# Nanobody variants against a DUF2577 domain-containing protein

Target, a DUF2577 domain-containing protein from Bacillota: MSSLLDLIKAAGTDAVNASNPVNILFGEILTVNPLSVKVDQRFTLPEDFLIVPEGVTNYEVDLQHTHQYTDNGSASNTSEALTSKIVIRSGLAPGDRVLMLKVQGGQRYVILDKVVTTL

Starting nanobody, numbered sequentially along the chain: QVQLQESGGGLVQAGGSLRLSCAASRSNLRYVITNWYRQPPGMQRELVATITDSGREYYADSVKGRFTISRDRARNTVYLQMNSLKPEDTGVYYCNAQYIDDATDDMEGYWGQGTQVTVSS

All structures and binding effects here are predictions from computer-generated interfaces, not measurements.

## The CDR2 and CDR3 loops

The first variant changed arginine 56 to asparagine in the nanobody's CDR2. The arginine had rested against target Pro34 and formed a salt bridge with target Glu47. The modelled interaction was essentially unchanged, and the starting design remained the incumbent. Asn56 made no persistent contact with the target, suggesting that the salt bridge contributed little in this setting.

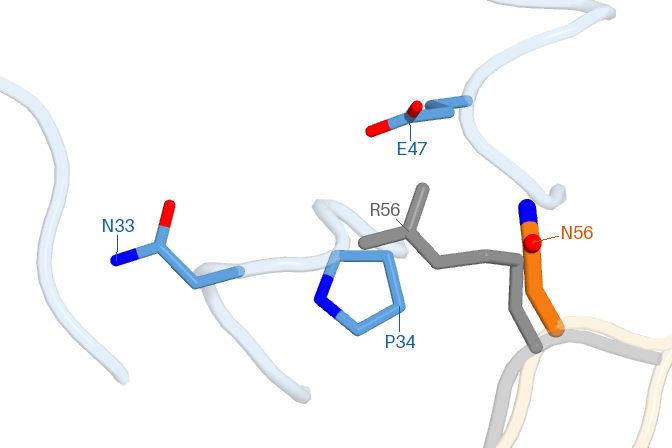
Arginine 56 to asparagine near target Pro34 and Glu47, with the old side chain gray, the new one orange and target residues blue. Throughout, dashed lines are the polar contacts of just the one model drawn; some don't hold up in repeat predictions, and the text doesn't count them.

Arginine 56 to asparagine was next combined with isoleucine 100 to asparagine and aspartate 105 to lysine. In CDR3, Ile100 had lain against target Phe49 and Gln107, while Asp105 hydrogen-bonded to target Gly106 and Gln107. This variant was predicted to bind far worse and could not be placed reliably. Since Asn56 alone was neutral, the lost hydrophobic side chain at 100 or the charge reversal at 105 was more likely responsible.

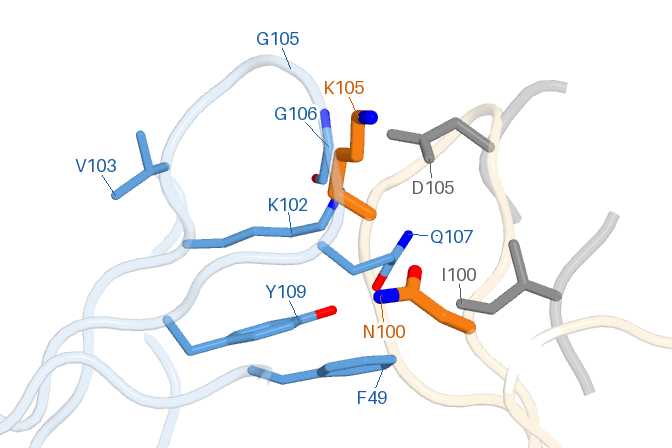
Isoleucine 100 to asparagine and aspartate 105 to lysine, overlaid on the earlier pose near target Phe49, Gly106 and Gln107.

Methionine 107 to proline altered a CDR3 residue nestled against target Phe43, Leu45 and Phe49. The modelled interaction became much weaker, with no dependable binding geometry. Proline cannot reach as far into a hydrophobic patch and also constrains the backbone, and either effect could explain the result.

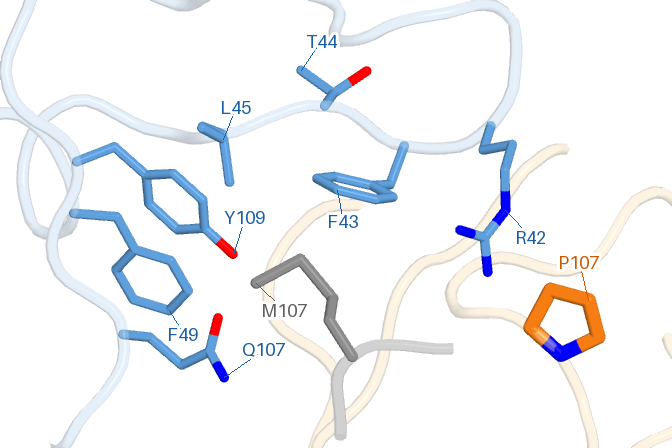
Methionine 107 to proline, overlaid on the earlier pose near target Phe43, Leu45 and Phe49.

## CDR1 and CDR2 along the target's strands

In CDR1, where the side chain had contacted target Thr44, isoleucine 33 to threonine was tested. The change was computed to be favorable, and this variant became the incumbent. Thr33 lay against target Pro46 instead, and nanobody Glu108 gained a salt bridge with target Arg42. The smaller residue may have let the loops settle differently.

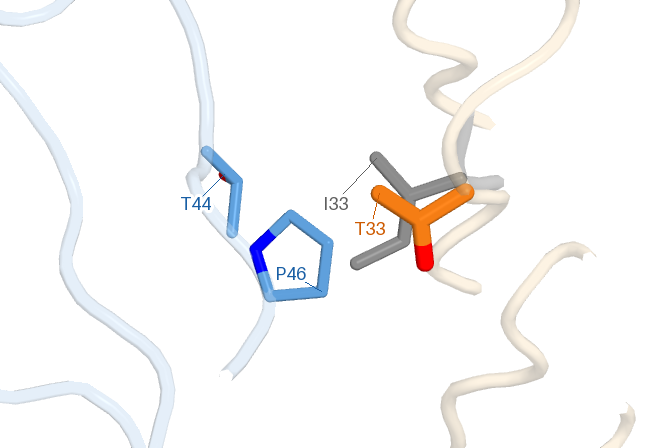
Isoleucine 33 to threonine beside target Thr44 and Pro46.

Tyrosine 58 to threonine replaced a CDR2 ring that had leaned on target Thr31. The variant was predicted to bind worse and was set aside. Thr58 touched target Pro34, and the backbone of nanobody Asp105 gained a hydrogen bond to target Lys102. However, the hydrogen bond from Asn35 to target Thr44 and the salt bridge from Arg56 to target Glu47 disappeared, so the ring may have helped orient the nanobody.

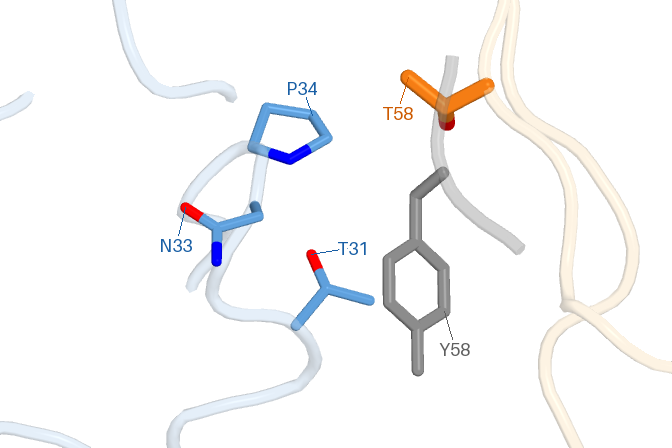
Tyrosine 58 to threonine beside target Thr31 and Pro34.

Another variant joined valine 32 to histidine, tyrosine 58 to arginine and aspartate 105 to serine. Val32 had contacted target Pro46 and Phe49, Tyr58 target Thr31, and Asp105 had hydrogen-bonded to target Gln107. Together the changes were computed to be highly unfavorable, leaving the complex poorly defined. A polar histidine may suit the Pro46 and Phe49 surface badly, although no change was isolated.

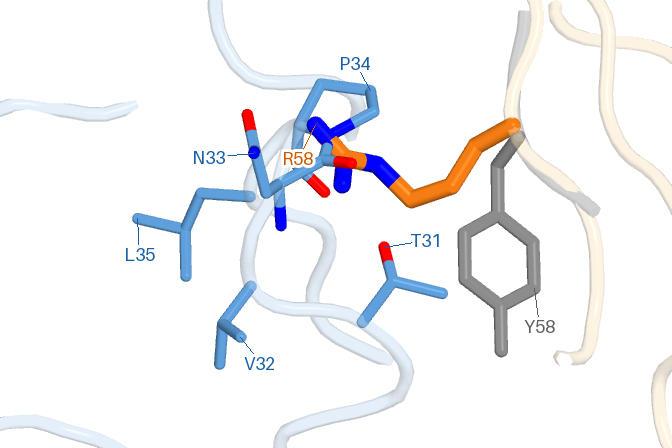
Tyrosine 58 to arginine, overlaid on the earlier pose near target Thr31 and Pro34.

## CDR3 and the rim of the interface

Glycine 109 to isoleucine introduced a side chain where CDR3 had only grazed target Arg42 and Phe43. The modelled interaction weakened sharply, and no reliable complex emerged. A bulky, branched residue probably did not fit so close to the target strand.

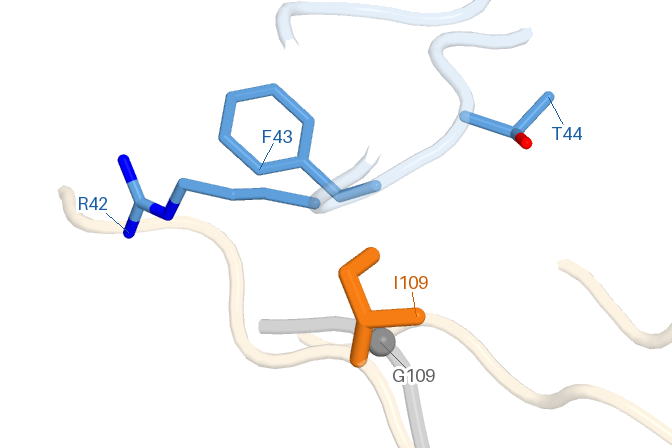
Glycine 109 to isoleucine, overlaid on the earlier pose near target Arg42 and Phe43.

Asparagine 35 to histidine was tested with serine 54 to asparagine and aspartate 106 to glutamate. Asn35 had hydrogen-bonded to target Thr44, whereas Ser54 and Asp106 merely brushed target Asp48 and Gln107, respectively. The combination was predicted to bind worse. His35 touched Thr44 without the hydrogen bond, Asn54 and Glu106 stayed marginal, and the backbone of Asp105 gained a hydrogen bond to target Lys102. Losing the bond to Thr44 was a plausible cause, though it was not tested alone.

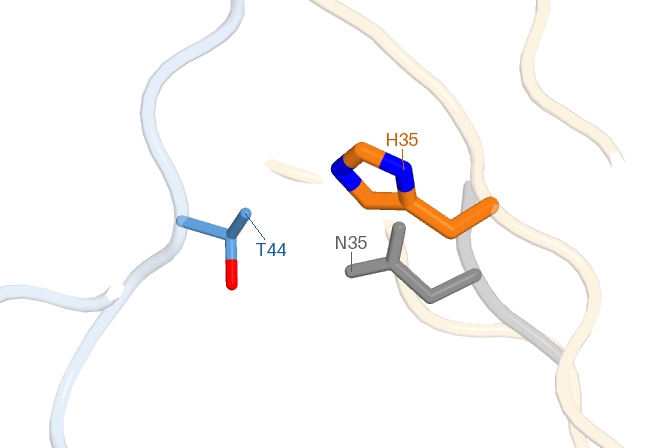
Asparagine 35 to histidine beside target Thr44.

Threonine 52 to lysine, aspartate 102 to proline and glycine 109 to alanine came together next. Thr52 had been at the fringe of target Pro46, and Gly109 at that of target Arg42 and Phe43, while Asp102 had no lasting contact. The modelled interaction was much weaker and its geometry uncertain. Those slight contacts did not explain the result, although lysine may have crowded the interface or proline reshaped CDR3.

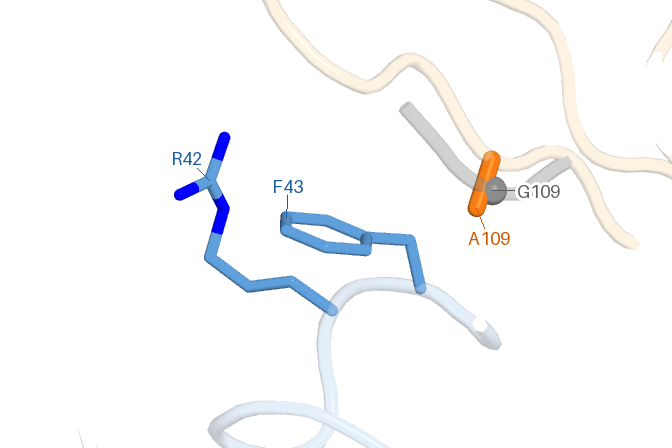
Glycine 109 to alanine, overlaid on the earlier pose near target Arg42 and Phe43.

Glutamine 98 to histidine changed a CDR3 residue that lay against target Phe43 and Thr44 and hydrogen-bonded to the latter, including its backbone. Predicted binding was far worse, with no trustworthy placement. The rigid imidazole probably could not reproduce the reach and bonding geometry of the glutamine amide.

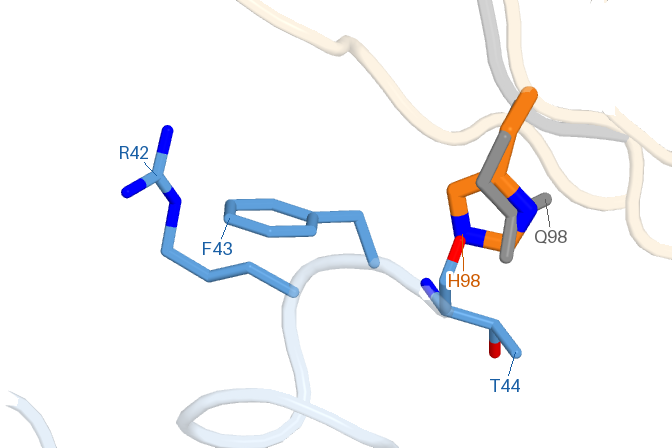
Glutamine 98 to histidine, overlaid on the earlier pose near target Phe43 and Thr44.

Adjacent CDR3 residues were changed together: aspartate 106 to glycine, methionine 107 to isoleucine and glutamate 108 to arginine. Asp106 had skimmed target Gln107, Met107 had covered target Phe43, Leu45 and Phe49, and Glu108 had paired with target Arg42. The set was computed to be strongly unfavorable and gave no well-defined complex. Arg108 could have repelled Arg42, and branched isoleucine may have fitted the patch less well than methionine.

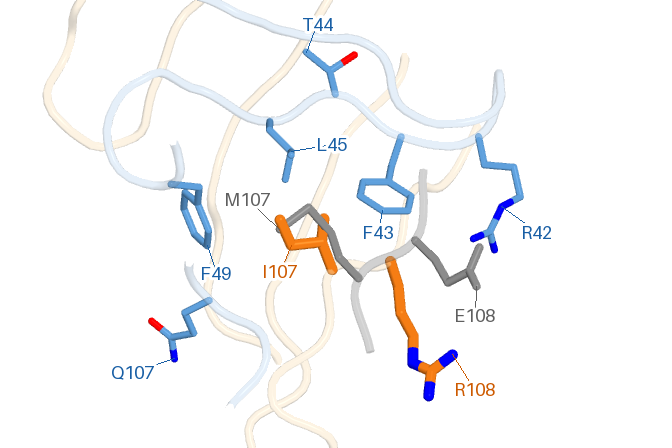
Methionine 107 to isoleucine and glutamate 108 to arginine near target Arg42, Phe43, Leu45 and Phe49.

A further variant carried arginine 30 to histidine, aspartate 105 to threonine and methionine 107 to phenylalanine. Arg30 had no regular target partner, Asp105 had bonded to target Gln107, and Met107 had occupied the hydrophobic patch. The nanobody was predicted to bind much worse, in an unresolved orientation. Hydrophobicity alone may not suffice at 107, although the accompanying changes prevented a firm conclusion.

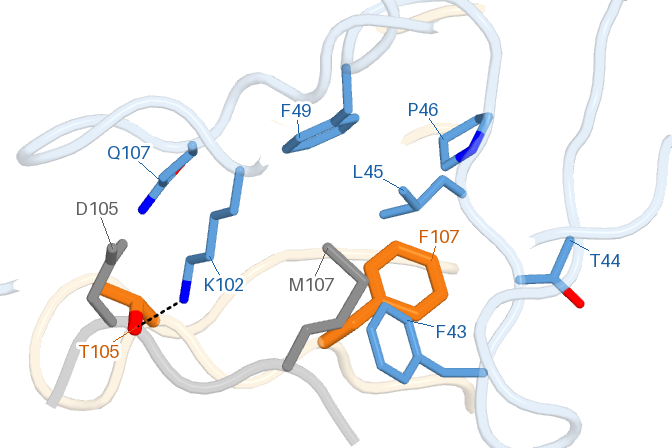
Methionine 107 to phenylalanine and aspartate 105 to threonine near target Phe43, Leu45, Phe49 and Gln107.

## The target surface from Arg42 to Phe49

Threonine 33 to isoleucine, a reversion, was combined with threonine 52 to aspartate and glycine 109 to alanine. Thr33 had rested on target Pro46, which Thr52 only brushed, and Gly109 had grazed target Arg42 and Phe43. The modelled interaction became stronger, making this variant the incumbent.

Ile33 returned to target Thr44, Asp52 settled against target Pro46, and Ala109 met target Phe43. Target Asp48 gained a hydrogen bond from nanobody Ser54 and a salt bridge with Arg56, which also lay against target Glu47. These gains apparently outweighed the lost Glu108 salt bridge and the proximity of Asp52 to the like-charged Asp48. No single change could be credited, but Ala109 alone now seemed unlikely to explain the poor prediction for the variant with Lys52 and Pro102.

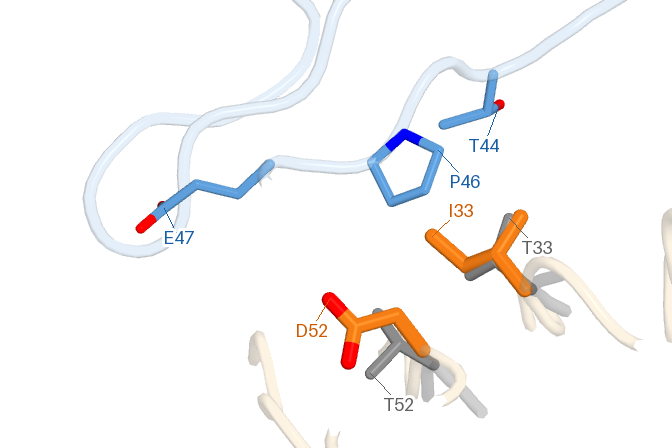
Threonine 33 to isoleucine and threonine 52 to aspartate near target Thr44, Pro46 and Glu47.

Valine 32 to leucine and isoleucine 33 to asparagine were then introduced with aspartate 105 to serine. Val32 had contacted target Pro46 and Phe49, Ile33 target Thr44, and the Asp105 backbone had bonded to target Gln107. Binding was predicted to be far worse, and the arrangement was indeterminate. CDR1 may prefer compact, beta-branched residues here, but Ser105 could also have contributed.

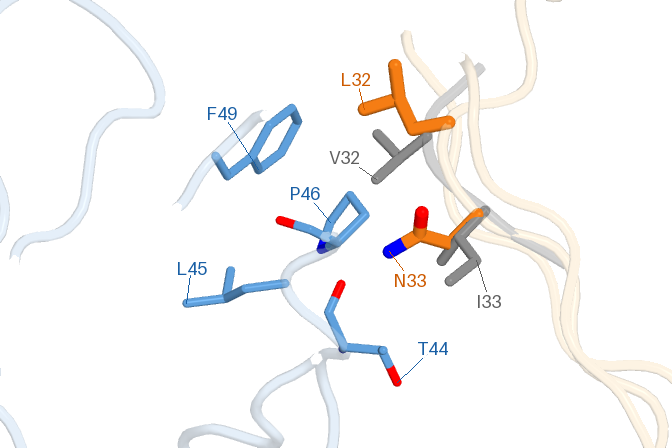
Valine 32 to leucine and isoleucine 33 to asparagine, overlaid on the earlier pose near target Thr44, Pro46 and Phe49.

The next variant combined arginine 56 to lysine, glutamine 98 to histidine and aspartate 105 to threonine. Arg56 had formed salt bridges with target Glu47 and Asp48, Gln98 had bonded to the backbone of target Thr44, and Asp105 to target Gln107. The computed effect was very unfavorable, with no credible docking. His98 had behaved similarly alone and may have been sufficient to cause this.

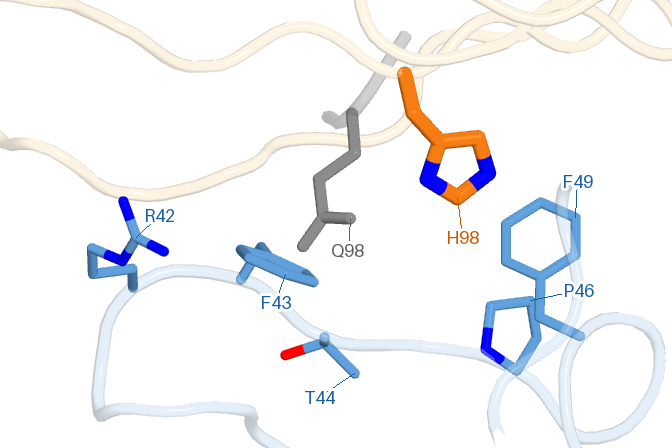
Glutamine 98 to histidine near target Phe43 and Thr44.

Arginine 56 to lysine was also tried with glutamine 98 to leucine and alanine 109 to valine. Arg56 had engaged the target's acidic pair, Gln98 target Phe43 and Thr44, and Ala109 target Phe43. A much weaker modelled interaction resulted, without a settled orientation. Leucine's side chain cannot hydrogen-bond to Thr44, and valine may have crowded Phe43, but their effects were not separated.

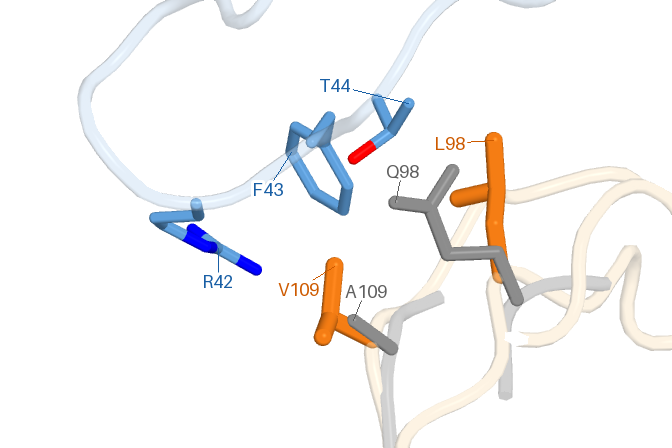
Glutamine 98 to leucine and alanine 109 to valine, overlaid on the earlier pose near target Phe43 and Thr44.

Alanine 109 to isoleucine enlarged the methyl group that had rested on target Phe43. This variant was predicted to bind far worse and could not be positioned with confidence. Together with the earlier isoleucine and valine results, this suggested room for little more than alanine.

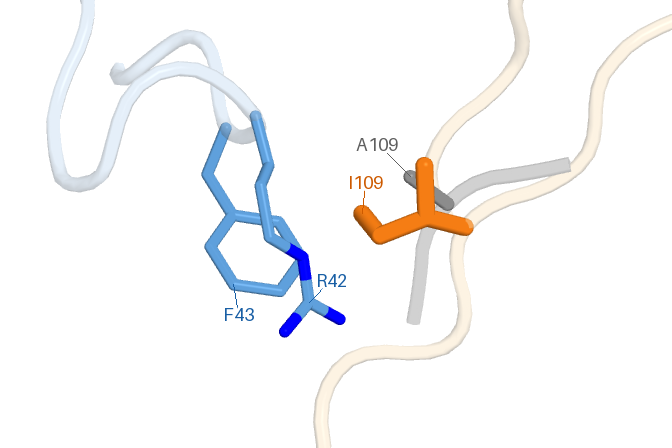
Alanine 109 to isoleucine, overlaid on the earlier pose near target Arg42 and Phe43.

## The interface as a whole

The best design differed from the start only by threonine 52 to aspartate and glycine 109 to alanine. It was predicted to bind far better than the starting nanobody, with a confidently modelled interface.

Its sequence: QVQLQESGGGLVQAGGSLRLSCAASRSNLRYVITNWYRQPPGMQRELVATIDDSGREYYADSVKGRFTISRDRARNTVYLQMNSLKPEDTGVYYCNAQYIDDATDDMEAYWGQGTQVTVSS

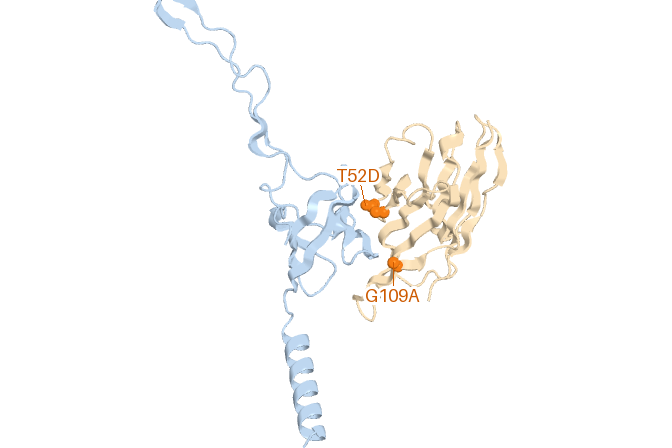
The final complex, with the target pale blue, the nanobody pale orange and side chains that differ from the start as orange spheres.

The predictions favored close hydrophobic coverage of target Phe43, Leu45, Pro46 and Phe49, supplied by flexible Met107 with Val32, Ile100 and a small residue at 109. They also favored amide side chains at nanobody positions 98 and 35, hydrogen-bonded to target Thr44. Position 33 accommodated isoleucine or threonine, and tyrosine was preferred at 58, beside target Thr31 and Pro34. In the best design, Asp52 lay against target Pro46 while Ser54 and Arg56 engaged the acidic edge at Glu47 and Asp48, although Arg56 had been dispensable at the start.

The clearest changes to avoid were proline at 107, histidine at 98, isoleucine at 109 and, less severely, threonine at 58. The predictions also leaned toward keeping Val32, Ile100 and Asp105, but these were only ever replaced alongside other changes.